Substitutions in a minibinder against a RelE/ParE family toxin

The target was a type II toxin-antitoxin system RelE/ParE family toxin from Candidatus Thiosymbion oneisti, and the binder was an 81-residue helical miniprotein. All structures and binding outcomes described here were computed, and none was measured.

Target sequence: MKNVCFEPLAEHELAGAVGYYDDKGPGLGDGLLTEVSTALHQLSGAPFSCPVVYGELRRKPLFRFPYSLIYRIVNHEVQIVAVMHRRRGPVYVAERLRGVDSDG

Starting design: SIREAIREVLRSLRRYLAAVASFTATPSQARRIRREARRAIEEAERALEEAGGDEEARRRLEEIVRAAKLTLRLLGVVERQ

A model of the two together, with the target as the first chain:
């Protein structure tokens, strides 16, 4: 099992997504967190199971919620780089992920 | 320095968040994480009450509160599974 960590902006994005679903109905924010937790557990056990989508970054889509975890594998860690809504357009995705390469 | 201390607290909280989220924290680690997250919130909120117009310091302290609250919430979710 590999260790997992969140980069600062990914943590911020997760908090924002949780807040969005808190406003949508009872239990939805916790449901999102449950699915993120399940996904991270799966990634810690099989980090190379998801396809590369940008440079060395891989994408783990969530099942019930329209989000993906964008991650890379560095120094025996799974680093969560972004928590990104599925409907983000290609310009947003390119700009968001380009900044990741500069400082990790 | 104070900026370095804030940066280190945020790094620790993000590691705690990941450990809780990935089910790798032991029960004793979970108790320590809960205690430290609560302390981080209390200290950051006190510092925010005393902060003046230093916008960057305020933003970073608010990040601590947000990260720590998310960690505590995730602990609750994981414990109900």
């Amino acid at each position: 099992m590999k260790n997992v960590c969140f980069e600062p902006l990914a943590e911020h994005e997760l908090a924002g997504a949780v807040g969005y679903y808190d406003d949508k109905g009872p239990g939805l924010g916790d449901g999102l967190l449950t699915e993120v937790s399940t996904a991270l557990h799966q990634l810690s056990g099989a980090p190379f199971s998801c396809p590369v989508v940008y440079g060395e970054l891989r994408r783990k889509p969530l099942f019930r919620f329209p989000y993906s975890l964008i991650y890379r594998i560095v120094n025996h860690e799974v680093q969560i780089v972004a928590v990104m809504h599925r409907r983000r357009g290609p310009v947003y995705v390119a700009e968001r992920l380009r900044g990741v390469d500069s400082d990790g | 320095s104070i900026r370095e201390a804030i940066r280190e607290v945020l790094r620790s909280l993000r590691r705690y968040l990941a450990a809780v989220a990935s089910f790798t924290a032991t029960p004793s680690q979970a108790r320590r994480i809960r205690r430290e997250a609560r302390r981080a919130i209390e200290e950051a909120e006190r510092a925010l009450e005393e902060a003046g117009g230093d916008e960057e310091a305020r933003r970073r302290l608010e990040e601590i509160v947000r990260a720590a609250k998310l960690t505590l919430r995730l602990l609750g979710v994981v414990e109900r599974q």

The starting design met the target with its first and third helices. From helix 1, Arg14 formed a salt bridge with target Glu11, Leu17 and Ala18 lay along the target strand spanning Val4 to Phe6, and Ala21, Ser22 and the loop residue Phe23 sat by target Ser37, Leu40 and His41. From helix 3, Leu70, Leu74 and Val77 gathered around target Leu33, while Arg73 paired with target Asp22 and Asp30, and Arg80 with target Asp30.

The first candidate combined Ala21Val and Leu74Phe. With both in place, the binder was predicted to bind better. Ala21 had touched target Leu40 and made a backbone hydrogen bond to Ser37, whereas the larger valine bridged target Val4 and Leu40. Phe74 kept the leucine's contact with target Leu33 and added Phe6, Leu14, Val36 and Ser37. Binder Ser22 also shifted its hydrogen bond from target His41 to the Val4 backbone. This candidate could not apportion the credit, and both substitutions entered the working design.

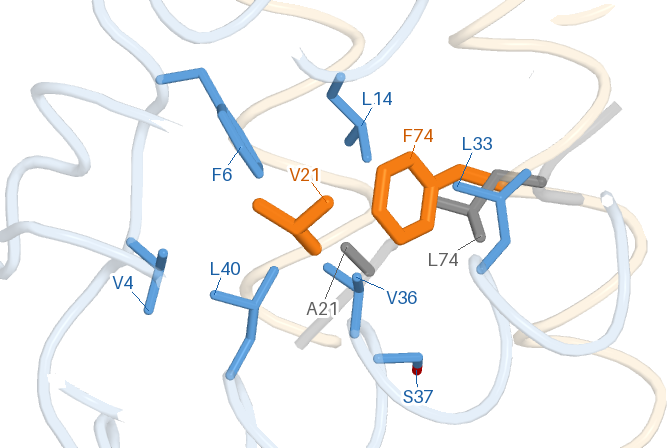
Ala21Val and Leu74Phe, with old side chains in gray, new ones in orange, and target residues including Val4, Phe6, Leu33 and Leu40 in blue. In every panel, a dashed line is a polar contact in that particular model; the discussion ignores those that don't recur across predictions.

Leu70Phe came with Arg80Leu, both in helix 3. One would expect this variant to bind far more weakly than the working design. The pose shifted, and position 70 left target Leu14 for Leu40, while Leu80 gave up the salt bridge to target Asp30 and found no lasting partner. Either the bulky ring or the lost charge could have been responsible.

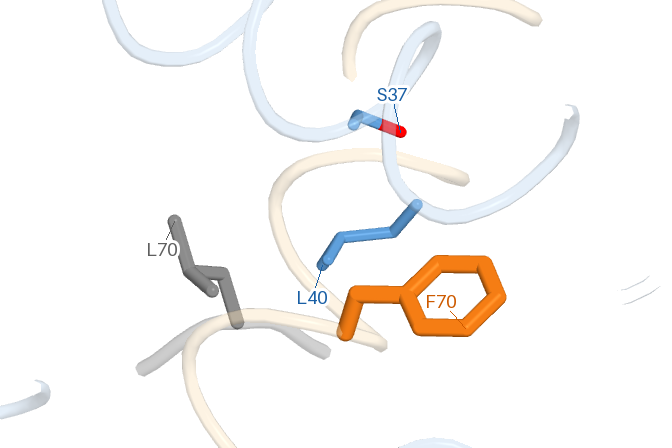
Leu70Phe with target Ser37 and Leu40, the old binder overlaid on the new pose.

Predicted affinity after Arg66Gln and Leu70Glu was greatly reduced. Arg66 had hydrogen-bonded to target His12, and Leu70 had rested against target Leu14, but the variant could not be placed reliably. A carboxylate beside a hydrophobic patch is usually costly, though its effect was not separated from that of losing the arginine.

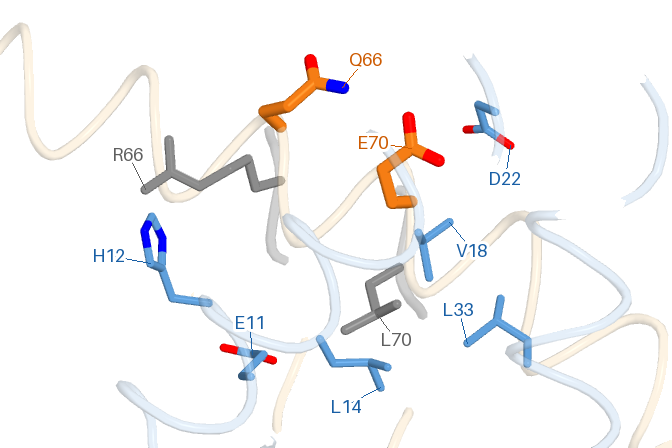
Arg66Gln and Leu70Glu overlaid on the earlier pose, near target His12, Leu14 and Leu33.

With Arg66His and Leu70Asn in place, the binder was predicted to bind far worse. Again no dependable pose emerged. Asparagine is uncharged, but it is polar and a poor helix former, and histidine lacks arginine's reach. Either could have undermined the contacts with target Leu14 and His12.

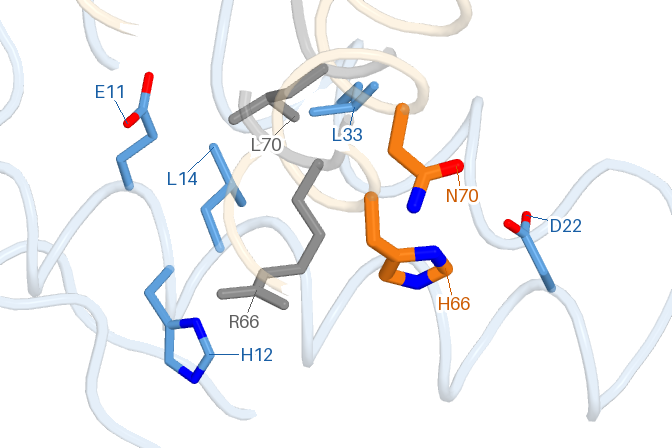
Arg66His and Leu70Asn overlaid on the earlier pose, near target His12 and Leu14.

The Leu70Val variant would be expected to bind more weakly than the working design. Valine touched target Ala15 instead of Leu14. Since both side chains are hydrophobic, the result suggested that leucine's length and shape mattered too.

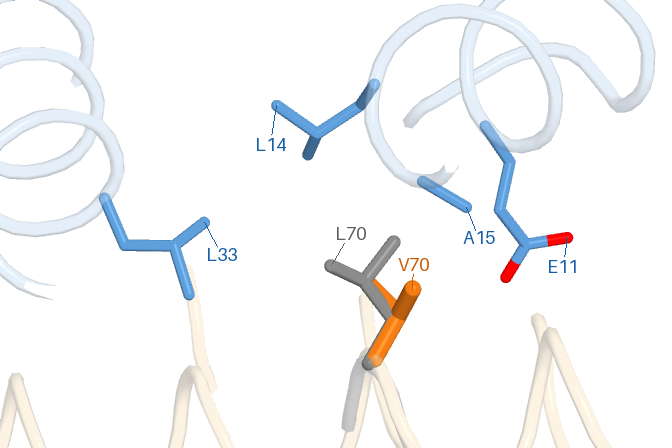
Leu70Val with target Leu14, Ala15 and Leu33.

Computed affinity after Ala18Met, in helix 1, was reduced. Both residues lay against target Cys5, so the contacts did not explain the loss. The longer side chain found no additional partner along the strand.

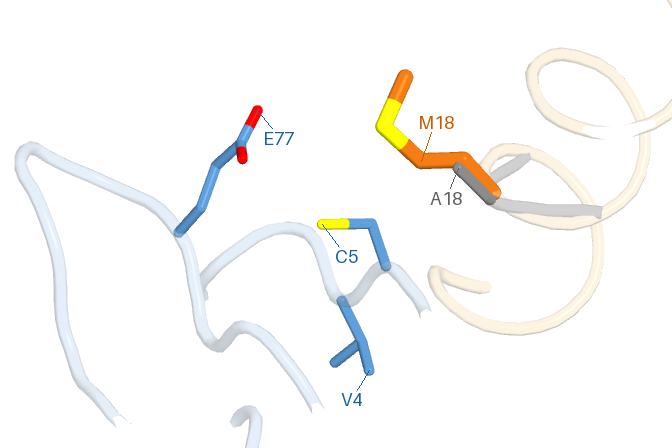
Ala18Met with target Val4, Cys5 and Glu77.

With Phe74Ala in place, the modelled binding was about the same. The ring had reached target Phe6, Leu14, Leu33, Val36 and Ser37, while alanine only grazed Leu33. Binder Arg14 and Ala18 gained contacts as Val21, Ser22 and Arg66 lost some. The ring's broad footprint apparently brought little net benefit, although the working design kept it at this stage.

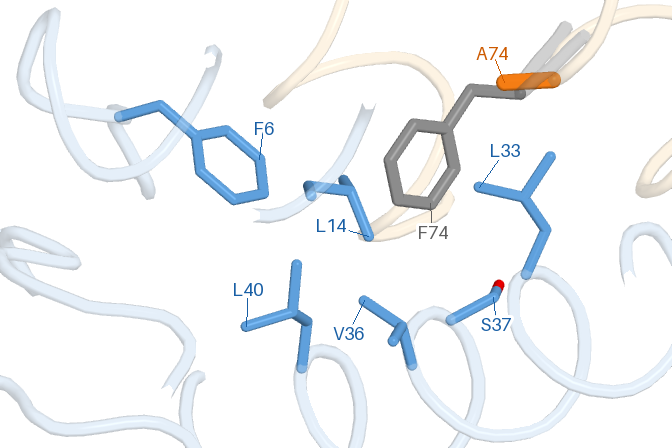
Phe74Ala with target Phe6, Leu14, Leu33 and Val36.

One would expect the Phe74Leu variant to bind more tightly than the working design. The restored leucine touched only target Leu33, and binder Arg66 lost its hydrogen bond to target His12, so added contacts were not the explanation. Perhaps leucine filled a space that alanine left empty and phenylalanine crowded. This became the working design. It differed from the start only by Ala21Val, which isolated the valine as the source of the predicted gain so far.

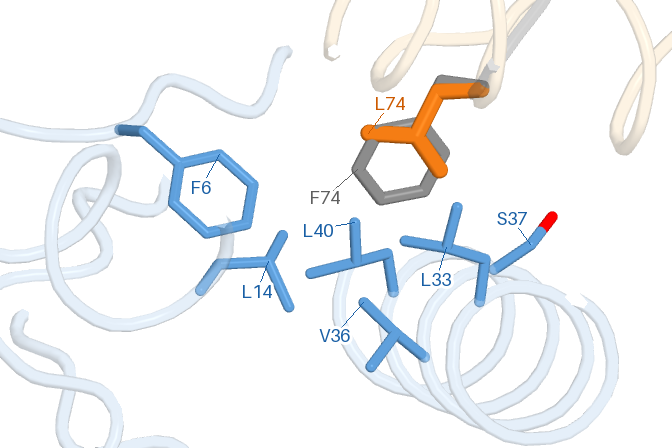
Phe74Leu with target Phe6, Leu14, Leu33 and Val36.

Predicted affinity after Leu74Pro fell sharply. In place of the contact with target Leu33 there was no trustworthy pose at all. Because alanine had been tolerated here, the likely cause was disruption of helix 3, as proline cannot donate a backbone hydrogen bond.

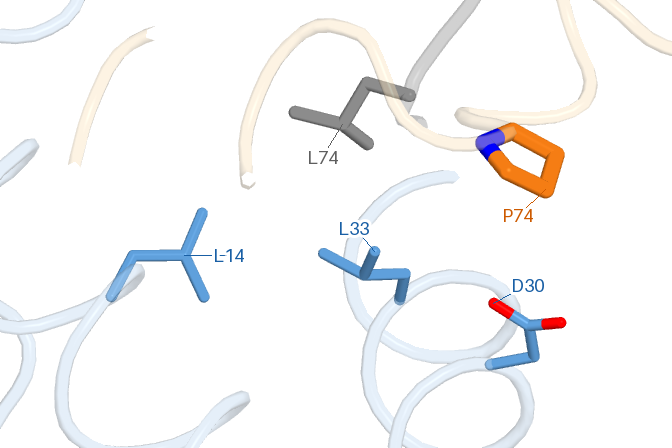
Leu74Pro overlaid on the earlier pose, near target Leu14, Asp30 and Leu33.

With Leu17Phe in helix 1, the binder was predicted to bind about equally well. Both side chains met target Phe6 and Glu11, and the changes elsewhere were mixed. The site seemed to have room for a ring without rewarding one, and leucine stayed.

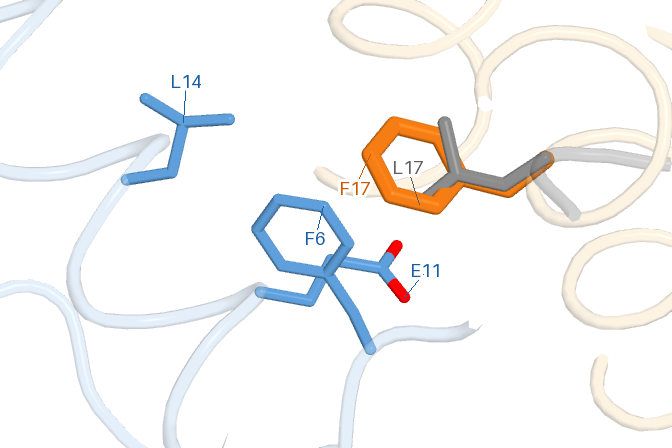
Leu17Phe with target Phe6, Glu11 and Leu14.

The variant carrying Phe23His and Ala68Gly would be expected to bind much more weakly. In the loop, His23 kept the phenylalanine's contact with target His41 and added a hydrogen bond to Ser37, but binder Leu17, Val21 and Ser22 each lost a contact. Position 68 had no persistent target partner before or after, though glycine could have loosened helix 3. The blame could not be divided.

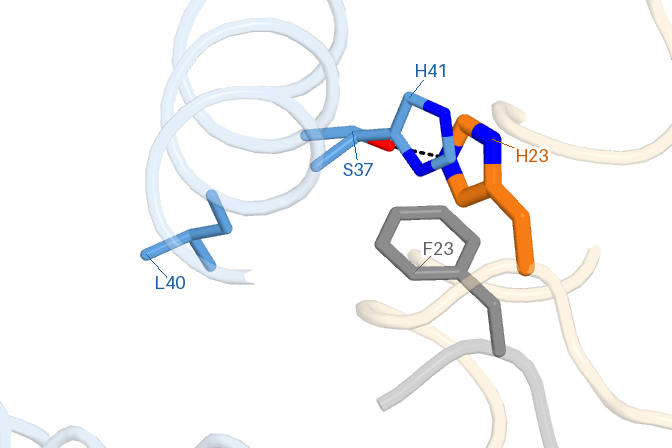
Phe23His with target Ser37, Leu40 and His41.

Computed affinity after Phe23Tyr was greatly reduced. The ring still lay against target His41, but binder Ser22 lost its hold on target Asn3 and the Val4 backbone, and binder Gln81 lost its hydrogen bond to target Ser37. The added hydroxyl may have been hard to accommodate without disturbing these neighbors.

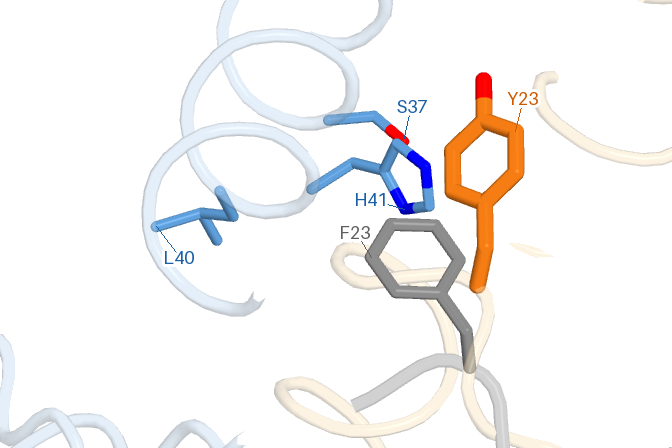
Phe23Tyr with target Ser37, Leu40 and His41.

With Arg66Tyr in place, the modelled binding was far worse. Tyrosine rested against target His12, which the arginine by now only brushed, yet binder Ser22 lost target Asn3 and binder Gln81 lost its hydrogen bond to target Thr38. The local contacts did not account for so large a drop, but every candidate that replaced Arg66 had fared badly.

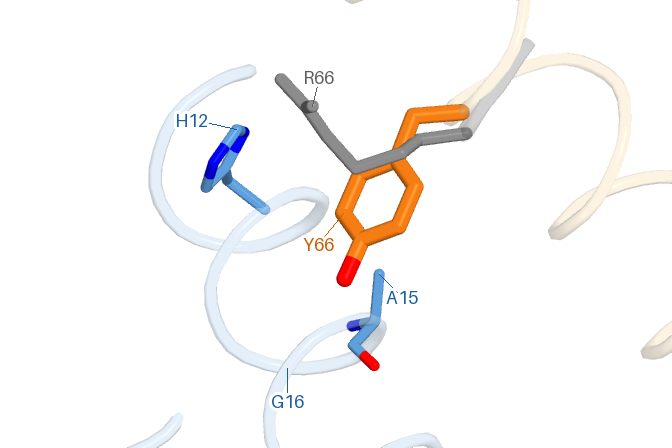
Arg66Tyr with target His12, Ala15 and Gly16.

Ala18Arg was paired with Phe23Gly, and one would expect the variant to bind far more weakly. Position 18 exchanged its contact with target Cys5 for a salt bridge to target Glu77, while Gly23 had no side chain to offer target His41. The new charge pair did not rescue the design. Both positions had responded poorly to single substitutions, so either might have contributed.

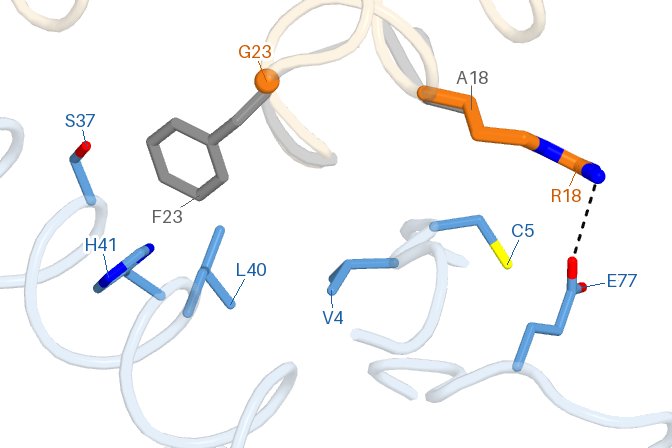
Ala18Arg and Phe23Gly with target Cys5, Leu40, His41 and Glu77.

Predicted affinity after Thr24Ser and Arg73Asn dropped steeply, and the binder could not be positioned with confidence. Thr24, in the loop, had only skimmed target Asn3, whereas Arg73 had bridged target Asp22 and Asp30 and leaned on Leu33. The short, neutral asparagine was the likelier cause, though it was not tested alone.

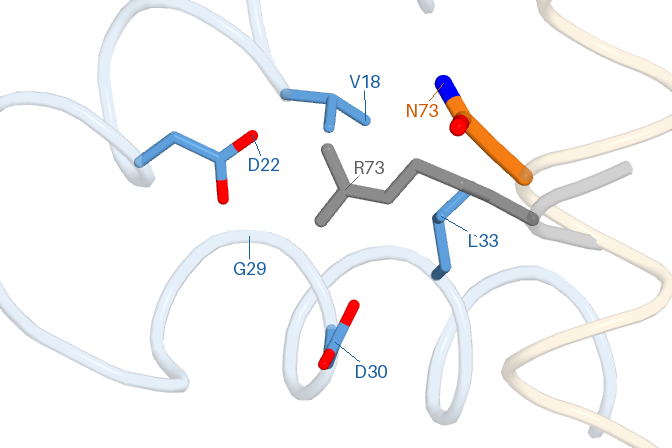
Arg73Asn with target Asp22, Asp30 and Leu33.

With Arg14Glu in helix 1, the binder was predicted to bind about the same. Arginine had lain against target Pro8, which glutamate scarcely reached. Even a charge reversal seemed to matter little here, and the working design kept arginine.

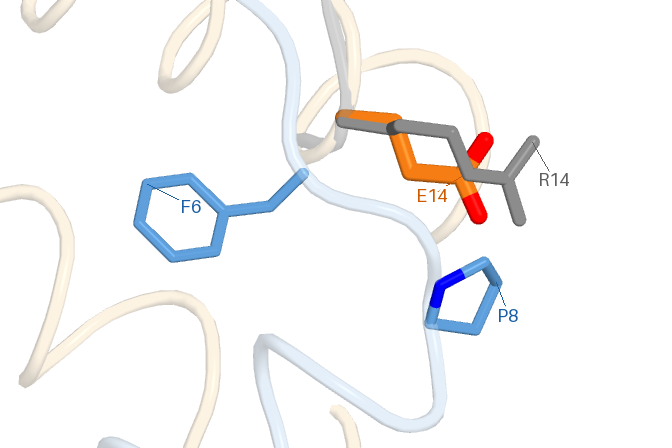
Arg14Glu with target Phe6 and Pro8.

The Val78Ala variant would be expected to bind much more weakly than the working design. Both residues made only glancing contact with target Ser37, leaving the result unexplained by the interface. Valine may have supported the end of helix 3 within the binder.

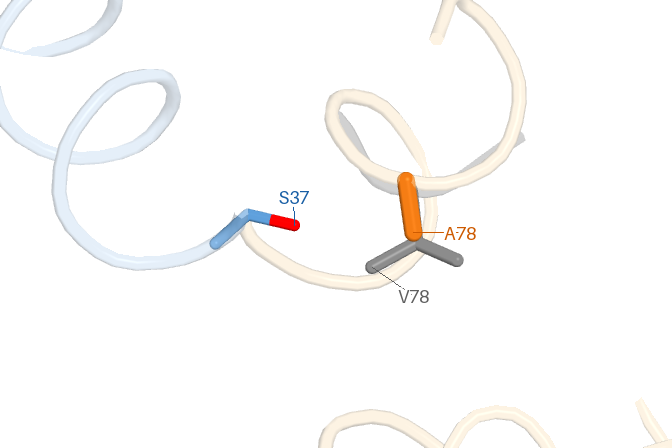
Val78Ala with target Ser37.

Computed affinity after Ala67Leu, in helix 3, was improved. Alanine had hardly reached target Glu11, while leucine settled against it, as did binder Arg14. Covering the nonpolar stem of that glutamate plausibly outweighed the close approach of the like-charged binder Glu63. The substitution joined the working design.

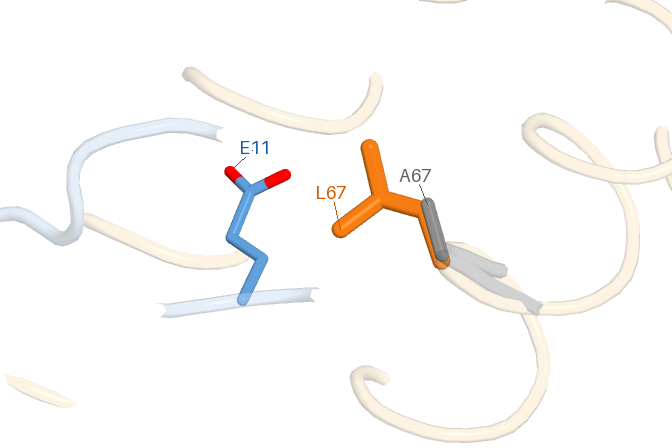
Ala67Leu with target Glu11.

The best design overall thus differed from the start by Ala21Val and Ala67Leu. Its modelled interface was confident, and it was predicted to bind far better than the starting design.

Final design: SIREAIREVLRSLRRYLAAVVSFTATPSQARRIRREARRAIEEAERALEEAGGDEEARRRLEEIVRLAKLTLRLLGVVERQ

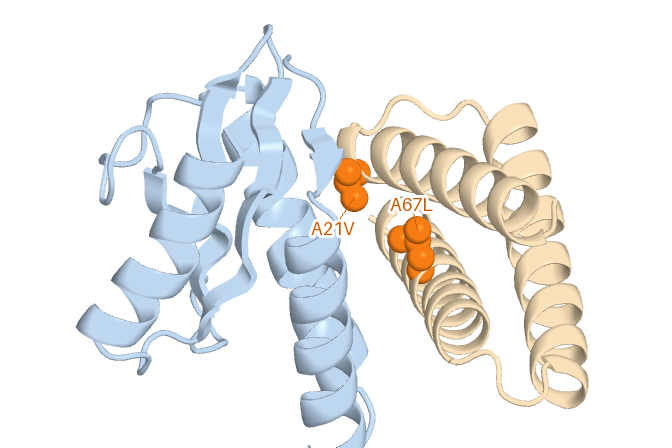
The final complex, with the target in pale blue, the binder in pale orange, and side chains that differ from the start as orange spheres.

For this target, the predictions favored well-fitted, medium-sized hydrophobic side chains: binder Val21 among target Val4, Phe6 and Leu40, Leu67 against target Glu11, Leu70 against target Leu14, and Leu74 against target Leu33. They favored a plain phenyl ring at binder position 23, beside target Leu40 and His41, and, less conclusively, arginine at 73 facing target Asp22 and Asp30. Binder Ser22, Val77 and Gln81 completed the interface but were never varied. Ala18, Arg66 and Val78 were best left alone despite their sparse contacts, while positions 14 and 17 tolerated the changes tried. The predictions argued against proline within helix 3, a hydroxyl on the ring at 23, and a shorter or probably a polar side chain at 70, and they did not reward extra bulk merely for touching more of the target.